Biochemist: The starting design is a nanobody against a putative thioesterase domain-containing protein from Cyanobacteriota.

Target: MTSDCTAVEQYLHEHIPISAAMAVTVSAIHPQVILSVPLQPNINHRQTGFGGSISTLAILSAWTFVHIQLQPLPKPYRIVIQDNSVEYLQPVTSDFEARCASPSPETWQRFLKILQRKGKSRIQLAAEVYAVDQLVGTFTGNYVALDIQKA

Nanobody: EVQLVESGGRLVRTGGSLRLSCAASGFTSSPYAIGWFRQAPGKEREVVAAIWNGAGTMWHADFVKGRFTISRDNAKNTVYLQMNSLKPEDTAVYYCAAMVAGLKVDREEGYAYWGQGTQVTVSS

Here is the predicted structure of the unmutated complex.
């Protein structure tokens, strides 16, 4: 299990280099995707969490969820975010993490069915950002998966 | 000790239905994926379907799409293969197998634990 988190973390750093600059770690992939960062590289000039890092970490958490679920499929897929919304609830003064909400089984199965049938499918995902145990941000994003071979 | 135990294989007529069960026990944490494979006499073992952890993502091989459905009951740690519209060419020993690290679900080498198999025979 730890080696799976390490592998996903390495994939993120290699293919999405800003995740390395943010010092993103993959704290969990099951039962929930949790991505964590230390505060220091992610501060603004007031020494609190930079809003861009907060939203990027949330974006990456949901991206990682989709990636992990689609990676085992024989066909390759590309995953992009189409749009998103982030609400910043409180200043962030410690290390923080994004926790991706798992979609309902019905929503996920519909997403997969359309993806496998048409080569393109969309899904809305949510995540919450925590500093320790305090909710400091909320996220929703619309993601698109594309069959690379049908594109 | 990790164990996968298949059950439900039997003789059925062409066009019939059958549900196979795979009871999993002894894992310290849930396996990454459970797959169903089959092997007919004189043929190589082939992947039929897989279901992996998390959102319950499922995959089915093209030759069984529309006829077979994989599913999971987490409360019982059991994975099922519902087999409908059975044909004589579905005759095989069916195995369940567990993948503990995330590889492609259609690659046999990614599955570390295997059951002993259950025979399915489809008569004309």

How does it sit?

Structural biologist: Its CDR2 lies against the target helices carrying Gln69 and Trp108, while CDR1 and CDR3 meet the target loop around Pro72. Numbering runs sequentially along each chain, without an antibody scheme. Every structure and outcome here is computed, not measured.

Biochemist: With that as the baseline, what does swapping the nanobody's Val105 to Tyr do?

Structural biologist: Val105, in CDR3, rests on target Pro72, and their backbones hydrogen-bond. The swap is predicted to be very harmful. No reliable pose emerges; tyrosine may be too bulky here.

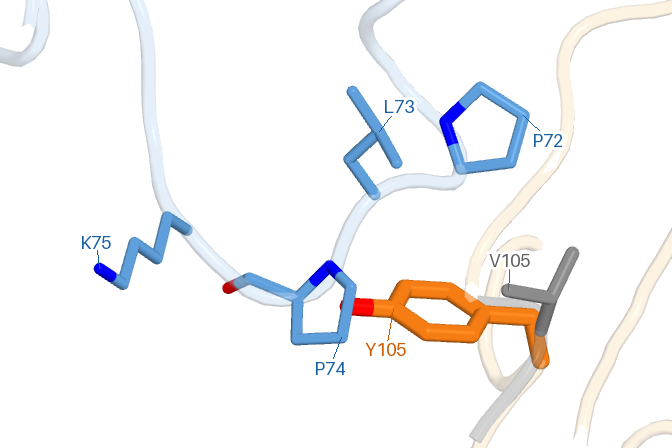
Val105 to Tyr is overlaid on the earlier pose, with the old side chain gray, the new orange and target Pro72 through Lys75 blue. Only one of the repeated predictions is pictured each time, with dashes for its possible hydrogen bonds; only those that persist from model to model count as bonds in the text.

Biochemist: And Trp59 to Gly?

Structural biologist: This CDR2 tryptophan covers target Leu73 and Pro74. Without it, the design is far less likely to bind, by the model. Its placement becomes uncertain, probably because glycine cannot replace that broad nonpolar surface.

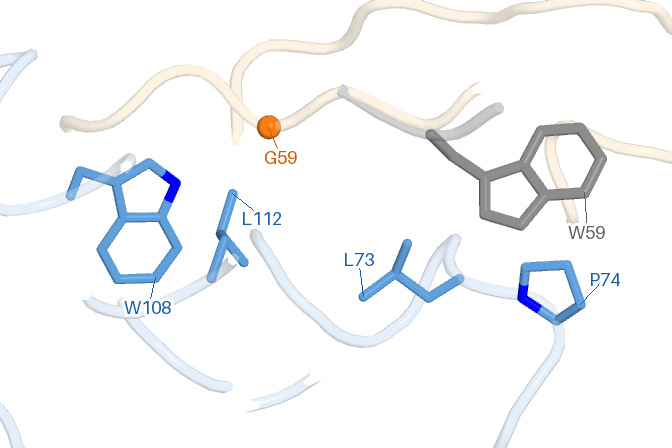
Trp59 to Gly is overlaid on the earlier pose near target Leu73 and Pro74.

Biochemist: What about Thr57 to Tyr with Met58 to Gln?

Structural biologist: In CDR2, Thr57 hydrogen-bonds to target Gln69 and Trp108, and Met58 touches target Gln109. The pair underperforms in silico. There is no dependable pose, though tyrosine might crowd threonine's niche.

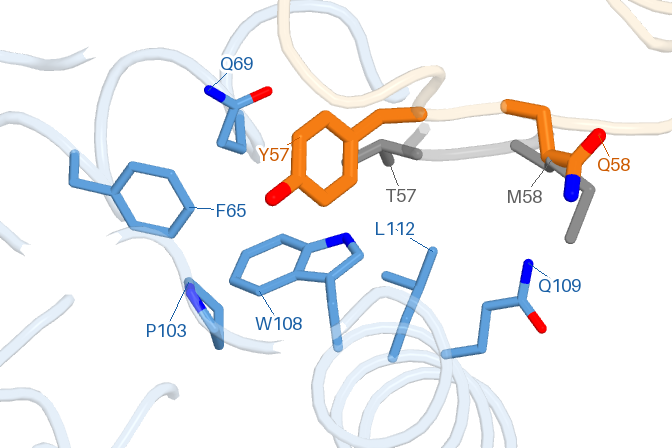
Thr57 to Tyr and Met58 to Gln appear with target Gln69, Trp108 and Gln109.

Biochemist: Ser30 to Ile, in CDR1?

Structural biologist: Ser30 has no consistent partner, and the swap is predicted to be harmless. Isoleucine only grazes target Met1 and His30, while the nanobody's Tyr32 loses its hydrogen bond. The baseline stays.

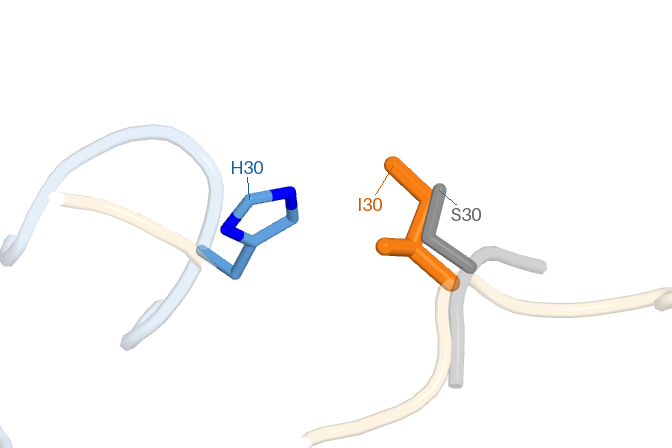
Ser30 to Ile appears beside target His30.

Biochemist: Asn53 to Tyr with Val105 to Leu?

Structural biologist: Asn53, in CDR2, leans on target His30, and Val105 holds target Pro72. This variant underperforms badly in silico. It cannot be placed confidently, so contacts cannot tell us which enlargement matters.

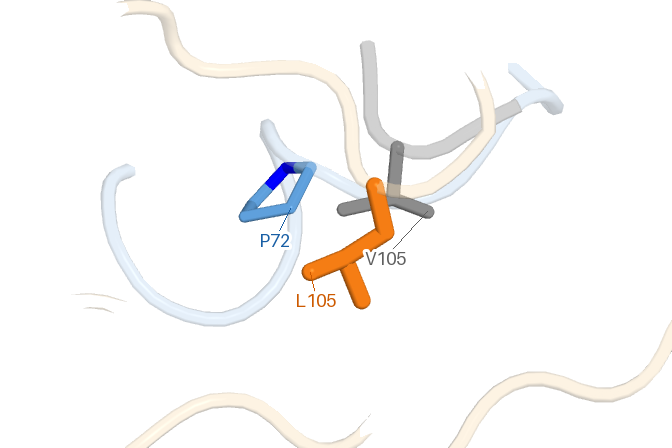
Val105 to Leu appears beside target Pro72.

Biochemist: How about Tyr32 to Lys, Thr57 to Ile and Asp106 to Leu?

Structural biologist: Tyr32, in CDR1, bonds to the target's Ile68 backbone and touches its Pro72. Thr57 bonds to target Gln69 and Trp108, and CDR3's Asp106 meets target Pro74. Together the swaps are predicted to be very harmful. No trustworthy pose remains; losing the ring and threonine's hydroxyl could both contribute.

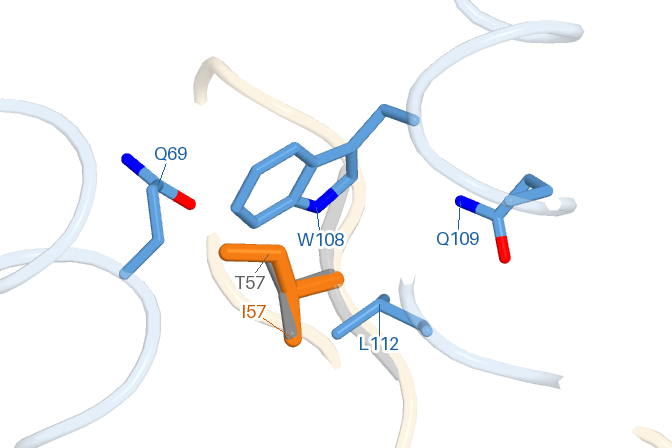
Thr57 to Ile is overlaid on the earlier pose near target Gln69 and Trp108.

Biochemist: Asn53 to Leu alone?

Structural biologist: Asn53 lies against target His30, and the variant is about as likely to bind, by the model. Leucine keeps that contact, suggesting the amide is dispensable. The baseline is unchanged.

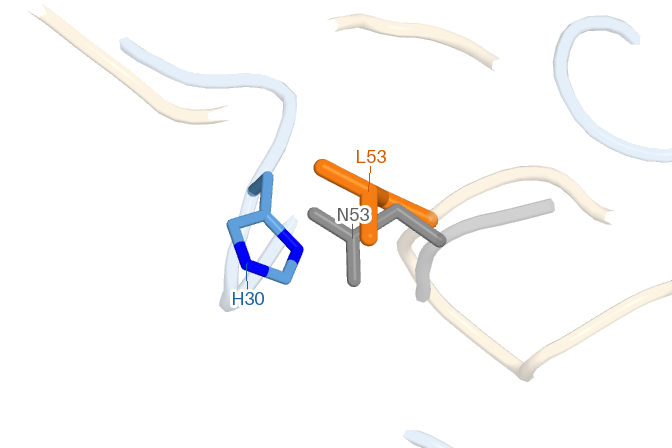
Asn53 to Leu appears beside target His30.

Biochemist: Trp52 to Thr, Met58 to Thr and Ala101 to Tyr?

Structural biologist: Trp52, in CDR2, hydrogen-bonds to target Gln69 and covers target Pro72 and Leu73. Met58 touches target Gln109, and CDR3's Ala101 brushes target Asp4. The combination greatly outperforms in silico and becomes the baseline. Tyr101 nestles against target Asp4, Ala7, Val8, His67 and Gln71, bonding to His67 and, through its backbone, Asp4. Thr52 still bonds to target Gln69, while Thr58 makes little contact. A ring bridging target helices plausibly explains the gain, but this round does not isolate it.

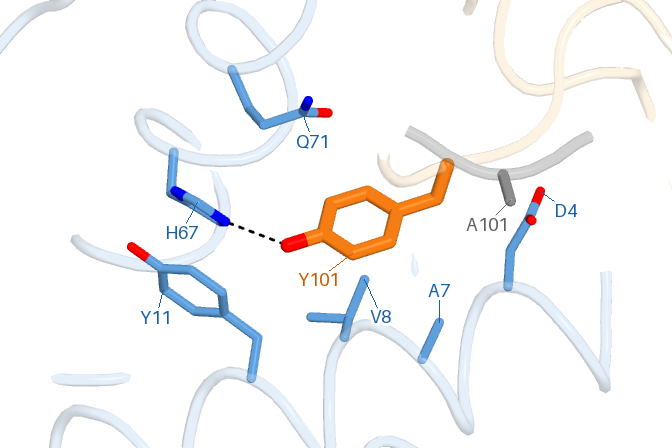
Ala101 to Tyr appears among target Asp4, Val8 and His67, with the old binder overlaid on the new pose.

Biochemist: Thr52 to Gln, Met99 to Ile and Gly102 to Ser?

Structural biologist: Thr52 bonds to target Gln69; in CDR3, Met99 rests on target Pro72 and Gly102 skims target Gln71. By the model, this design is much less likely to bind. With no settled pose, the cause is unclear.

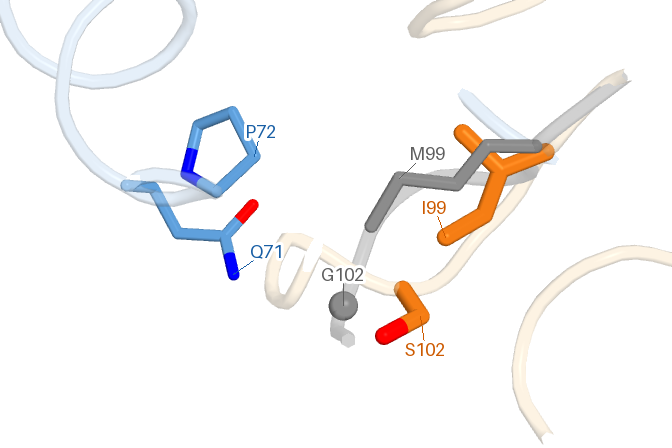
Gly102 to Ser and Met99 to Ile are overlaid on the earlier pose near target Gln71 and Pro72.

Biochemist: Thr52 to Leu?

Structural biologist: That gives up threonine's hydrogen bond to target Gln69. It is predicted to be helpful and is carried forward. Leucine fits against target Gln69 and Pro72, and Tyr101 now reaches target Tyr11. Better nonpolar packing seems to outweigh the loss of some contacts elsewhere.

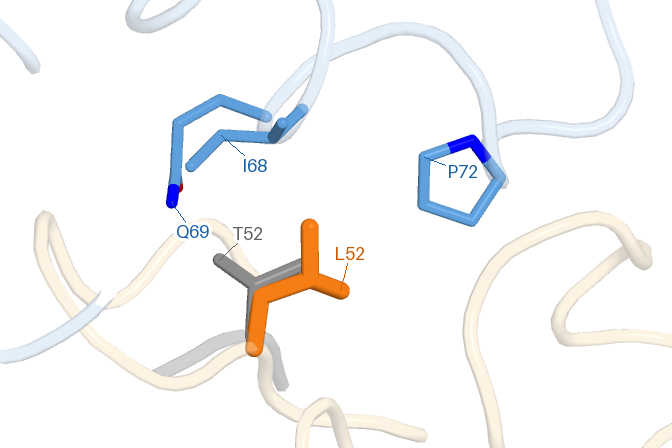
Thr52 to Leu appears with target Ile68, Gln69 and Pro72.

Biochemist: Met99 to Val with Tyr101 to Ile?

Structural biologist: Met99 touches target Pro72, and Tyr101 spans the patch around target Val8 and His67. In silico, the pair underperforms severely. Neither replacement keeps a stable contact, perhaps because these shorter, branched side chains cannot reach.

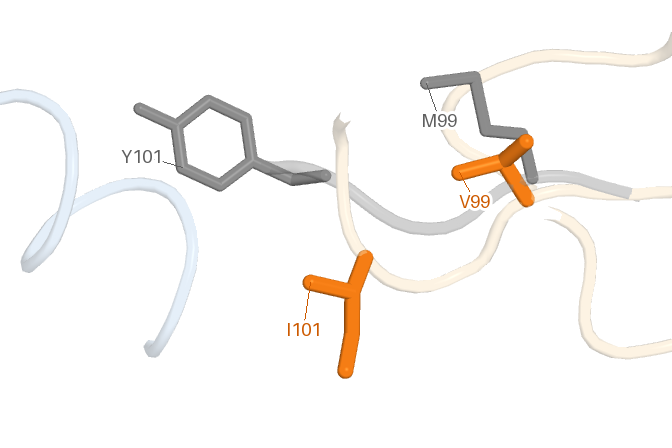
Tyr101 to Ile and Met99 to Val appear with the old binder overlaid on the new pose.

Biochemist: Val100 to Gly with Leu103 to Gly?

Structural biologist: Both are in CDR3, where Val100 grazes target Asp4 and Leu103 grazes target Gln71 and Pro72. The variant is more likely to bind, by the model, and becomes the baseline. The contacts hardly change and don't explain it; glycines may let the loop settle with less strain.

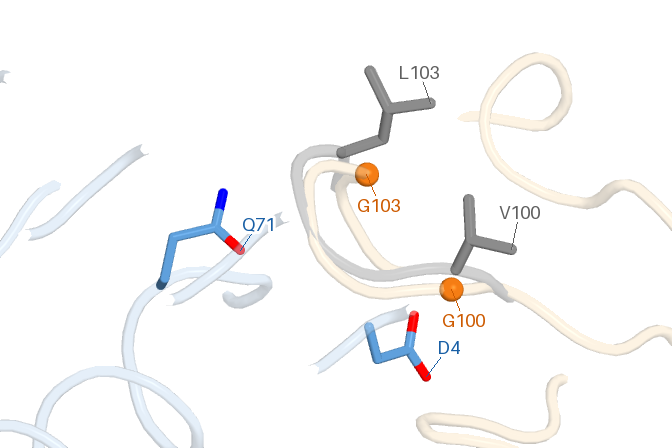
Val100 to Gly and Leu103 to Gly appear with target Asp4 and Gln71.

Biochemist: Asn53 to Ser, Ala55 to Val and Tyr101 to Phe?

Structural biologist: Asn53 now bonds to target His30 and Gln69, CDR2's Ala55 sits against target Phe65, Gln69 and Trp108, and Tyr101 bonds to target His67. The set is predicted to be harmless, but is not kept. The bonds to target His30 and His67 go, valine adds target Pro103, and phenylalanine fills tyrosine's patch. The ring apparently matters more than its hydroxyl.

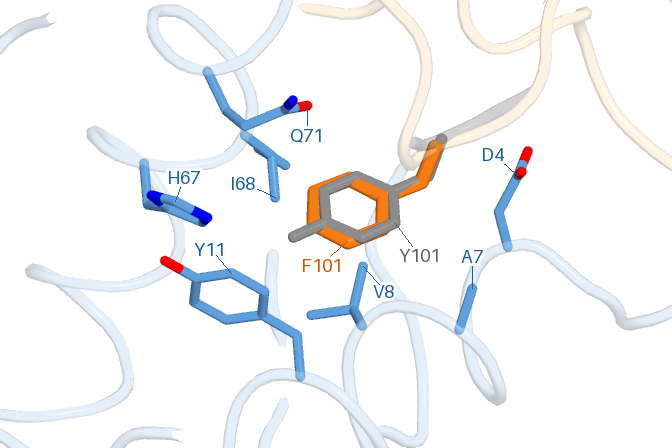
Tyr101 to Phe appears among target Val8, Tyr11 and His67.

Biochemist: Tyr32 to Asn, Asn53 to Ser and Ala55 to Gly?

Structural biologist: Tyr32 lies on target Ile29, Ile68 and Pro72, Asn53 on target His30, and Ala55 on target Phe65 and Trp108. This round underperforms in silico. Asn32 bonds to target His30 instead, Ser53 keeps its backbone bond to target Gln69, and Gly55 scarcely reaches anything. Lost packing at 32 and 55 is the likelier cause, since the previous round tolerates Ser53.

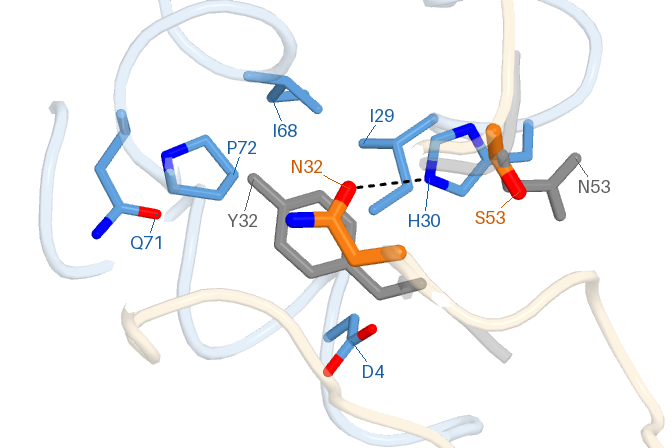
Tyr32 to Asn and Asn53 to Ser appear with target Ile29, His30 and Ile68.

Biochemist: Tyr32 to His with Leu52 to Thr?

Structural biologist: Tyr32 bonds to the target's Ile68 backbone, and Leu52 contacts target Gln69 and Pro72. The pair performs about level in silico, so the baseline stands. Histidine keeps the bond to target Ile68 and adds one to target His30, while threonine bonds to target Gln69. Histidine may offset the loss of leucine's packing.

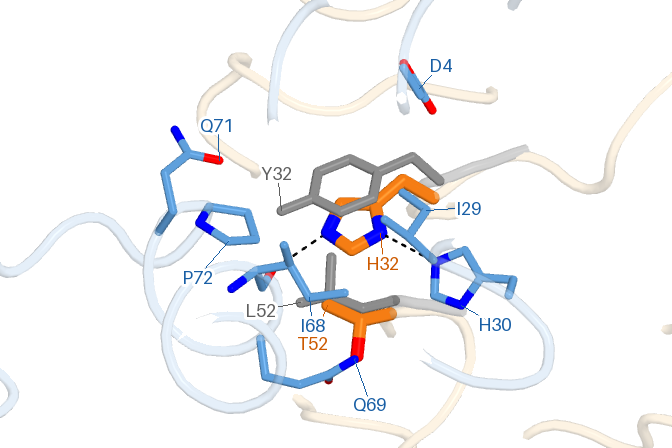
Tyr32 to His and Leu52 to Thr appear with target His30, Ile68 and Gln69.

Biochemist: Ser30 to Asp with Gly102 to Tyr?

Structural biologist: Ser30's backbone now bonds to target His30, and Gly102 skims target Gln71. These swaps are predicted to be strongly harmful. Tyr102 presses on target Gln71, but Asp30 loses serine's bond and Tyr101 its backbone bond to target Asp4. Added bulk may displace CDR3, though the new charge could also contribute.

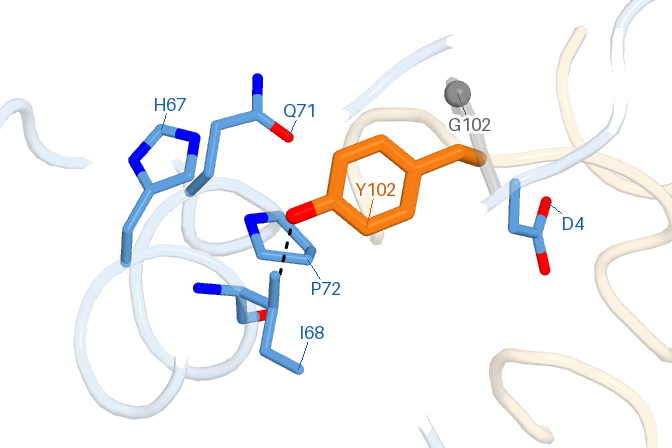
Gly102 to Tyr appears near target Asp4 and Gln71, with the old binder overlaid on the new pose.

Biochemist: Asn53 to Thr, Thr57 to Phe and Val105 to Trp?

Structural biologist: Asn53 bonds to target His30, Thr57 to target Gln69 and Trp108, and Val105 to target Pro72. The result is far less likely to bind, by the model. Trp105 keeps the backbone bond, but Thr53 disengages and Phe57 packs without hydrogen bonding. Extra surface seemingly cannot replace CDR2's polar network.

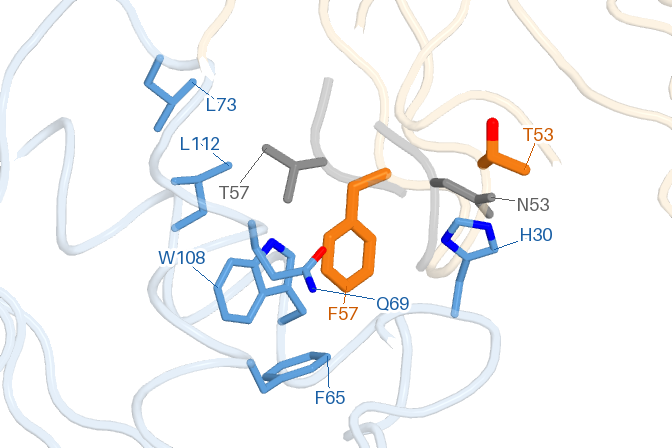
Thr57 to Phe and Asn53 to Thr appear with target His30, Gln69 and Trp108.

Biochemist: Tyr101 to Arg?

Structural biologist: Tyr101 covers target Asp4, Ala7, Val8, Tyr11, His67 and Gln71. This lone swap underperforms heavily in silico. Arginine finds no lasting partner, the pose shifts, and Tyr32 lets go of target Ile68. Despite target Asp4, the patch appears to prefer a ring to a positive charge.

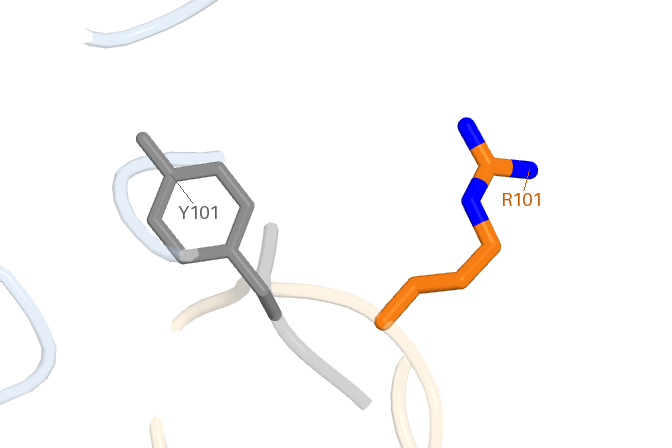
Tyr101 to Arg appears with the old binder overlaid on the new pose.

Biochemist: Which design ranks highest overall?

Structural biologist: The one carrying Trp52 to Leu, Met58 to Thr, Val100 to Gly, Ala101 to Tyr and Leu103 to Gly. Its interface is confidently predicted, and it is far more likely to bind than the start, by the model.

Sequence: EVQLVESGGRLVRTGGSLRLSCAASGFTSSPYAIGWFRQAPGKEREVVAAILNGAGTTWHADFVKGRFTISRDNAKNTVYLQMNSLKPEDTAVYYCAAMGYGGKVDREEGYAYWGQGTQVTVSS

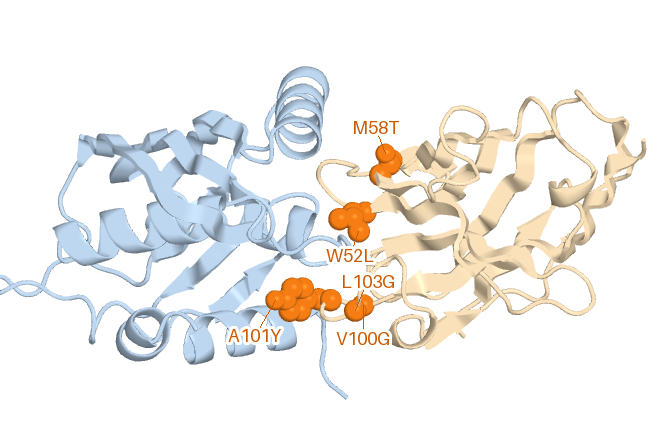
The whole complex shows the target pale blue and the binder pale orange, with side chains that differ from the start as orange spheres.

Biochemist: So what does this target want from a binder?

Structural biologist: The predictions favor an aromatic ring at binder position 101, against target Val8, Tyr11 and His67, and Trp59 over target Pro74. They favor Leu52 against target Gln69 and Pro72, with Lys104 and Val105 hydrogen-bonding to the target backbone nearby. Combined swaps suggest tyrosine or histidine at 32, a small hydrogen-bonding side chain at 57, and glycines at 100 and 103, while 30 and 53 tolerate some change. They disfavor arginine at 101, glycine at 59 and tyrosine at 105, and, less certainly, bulk at 57 or 102.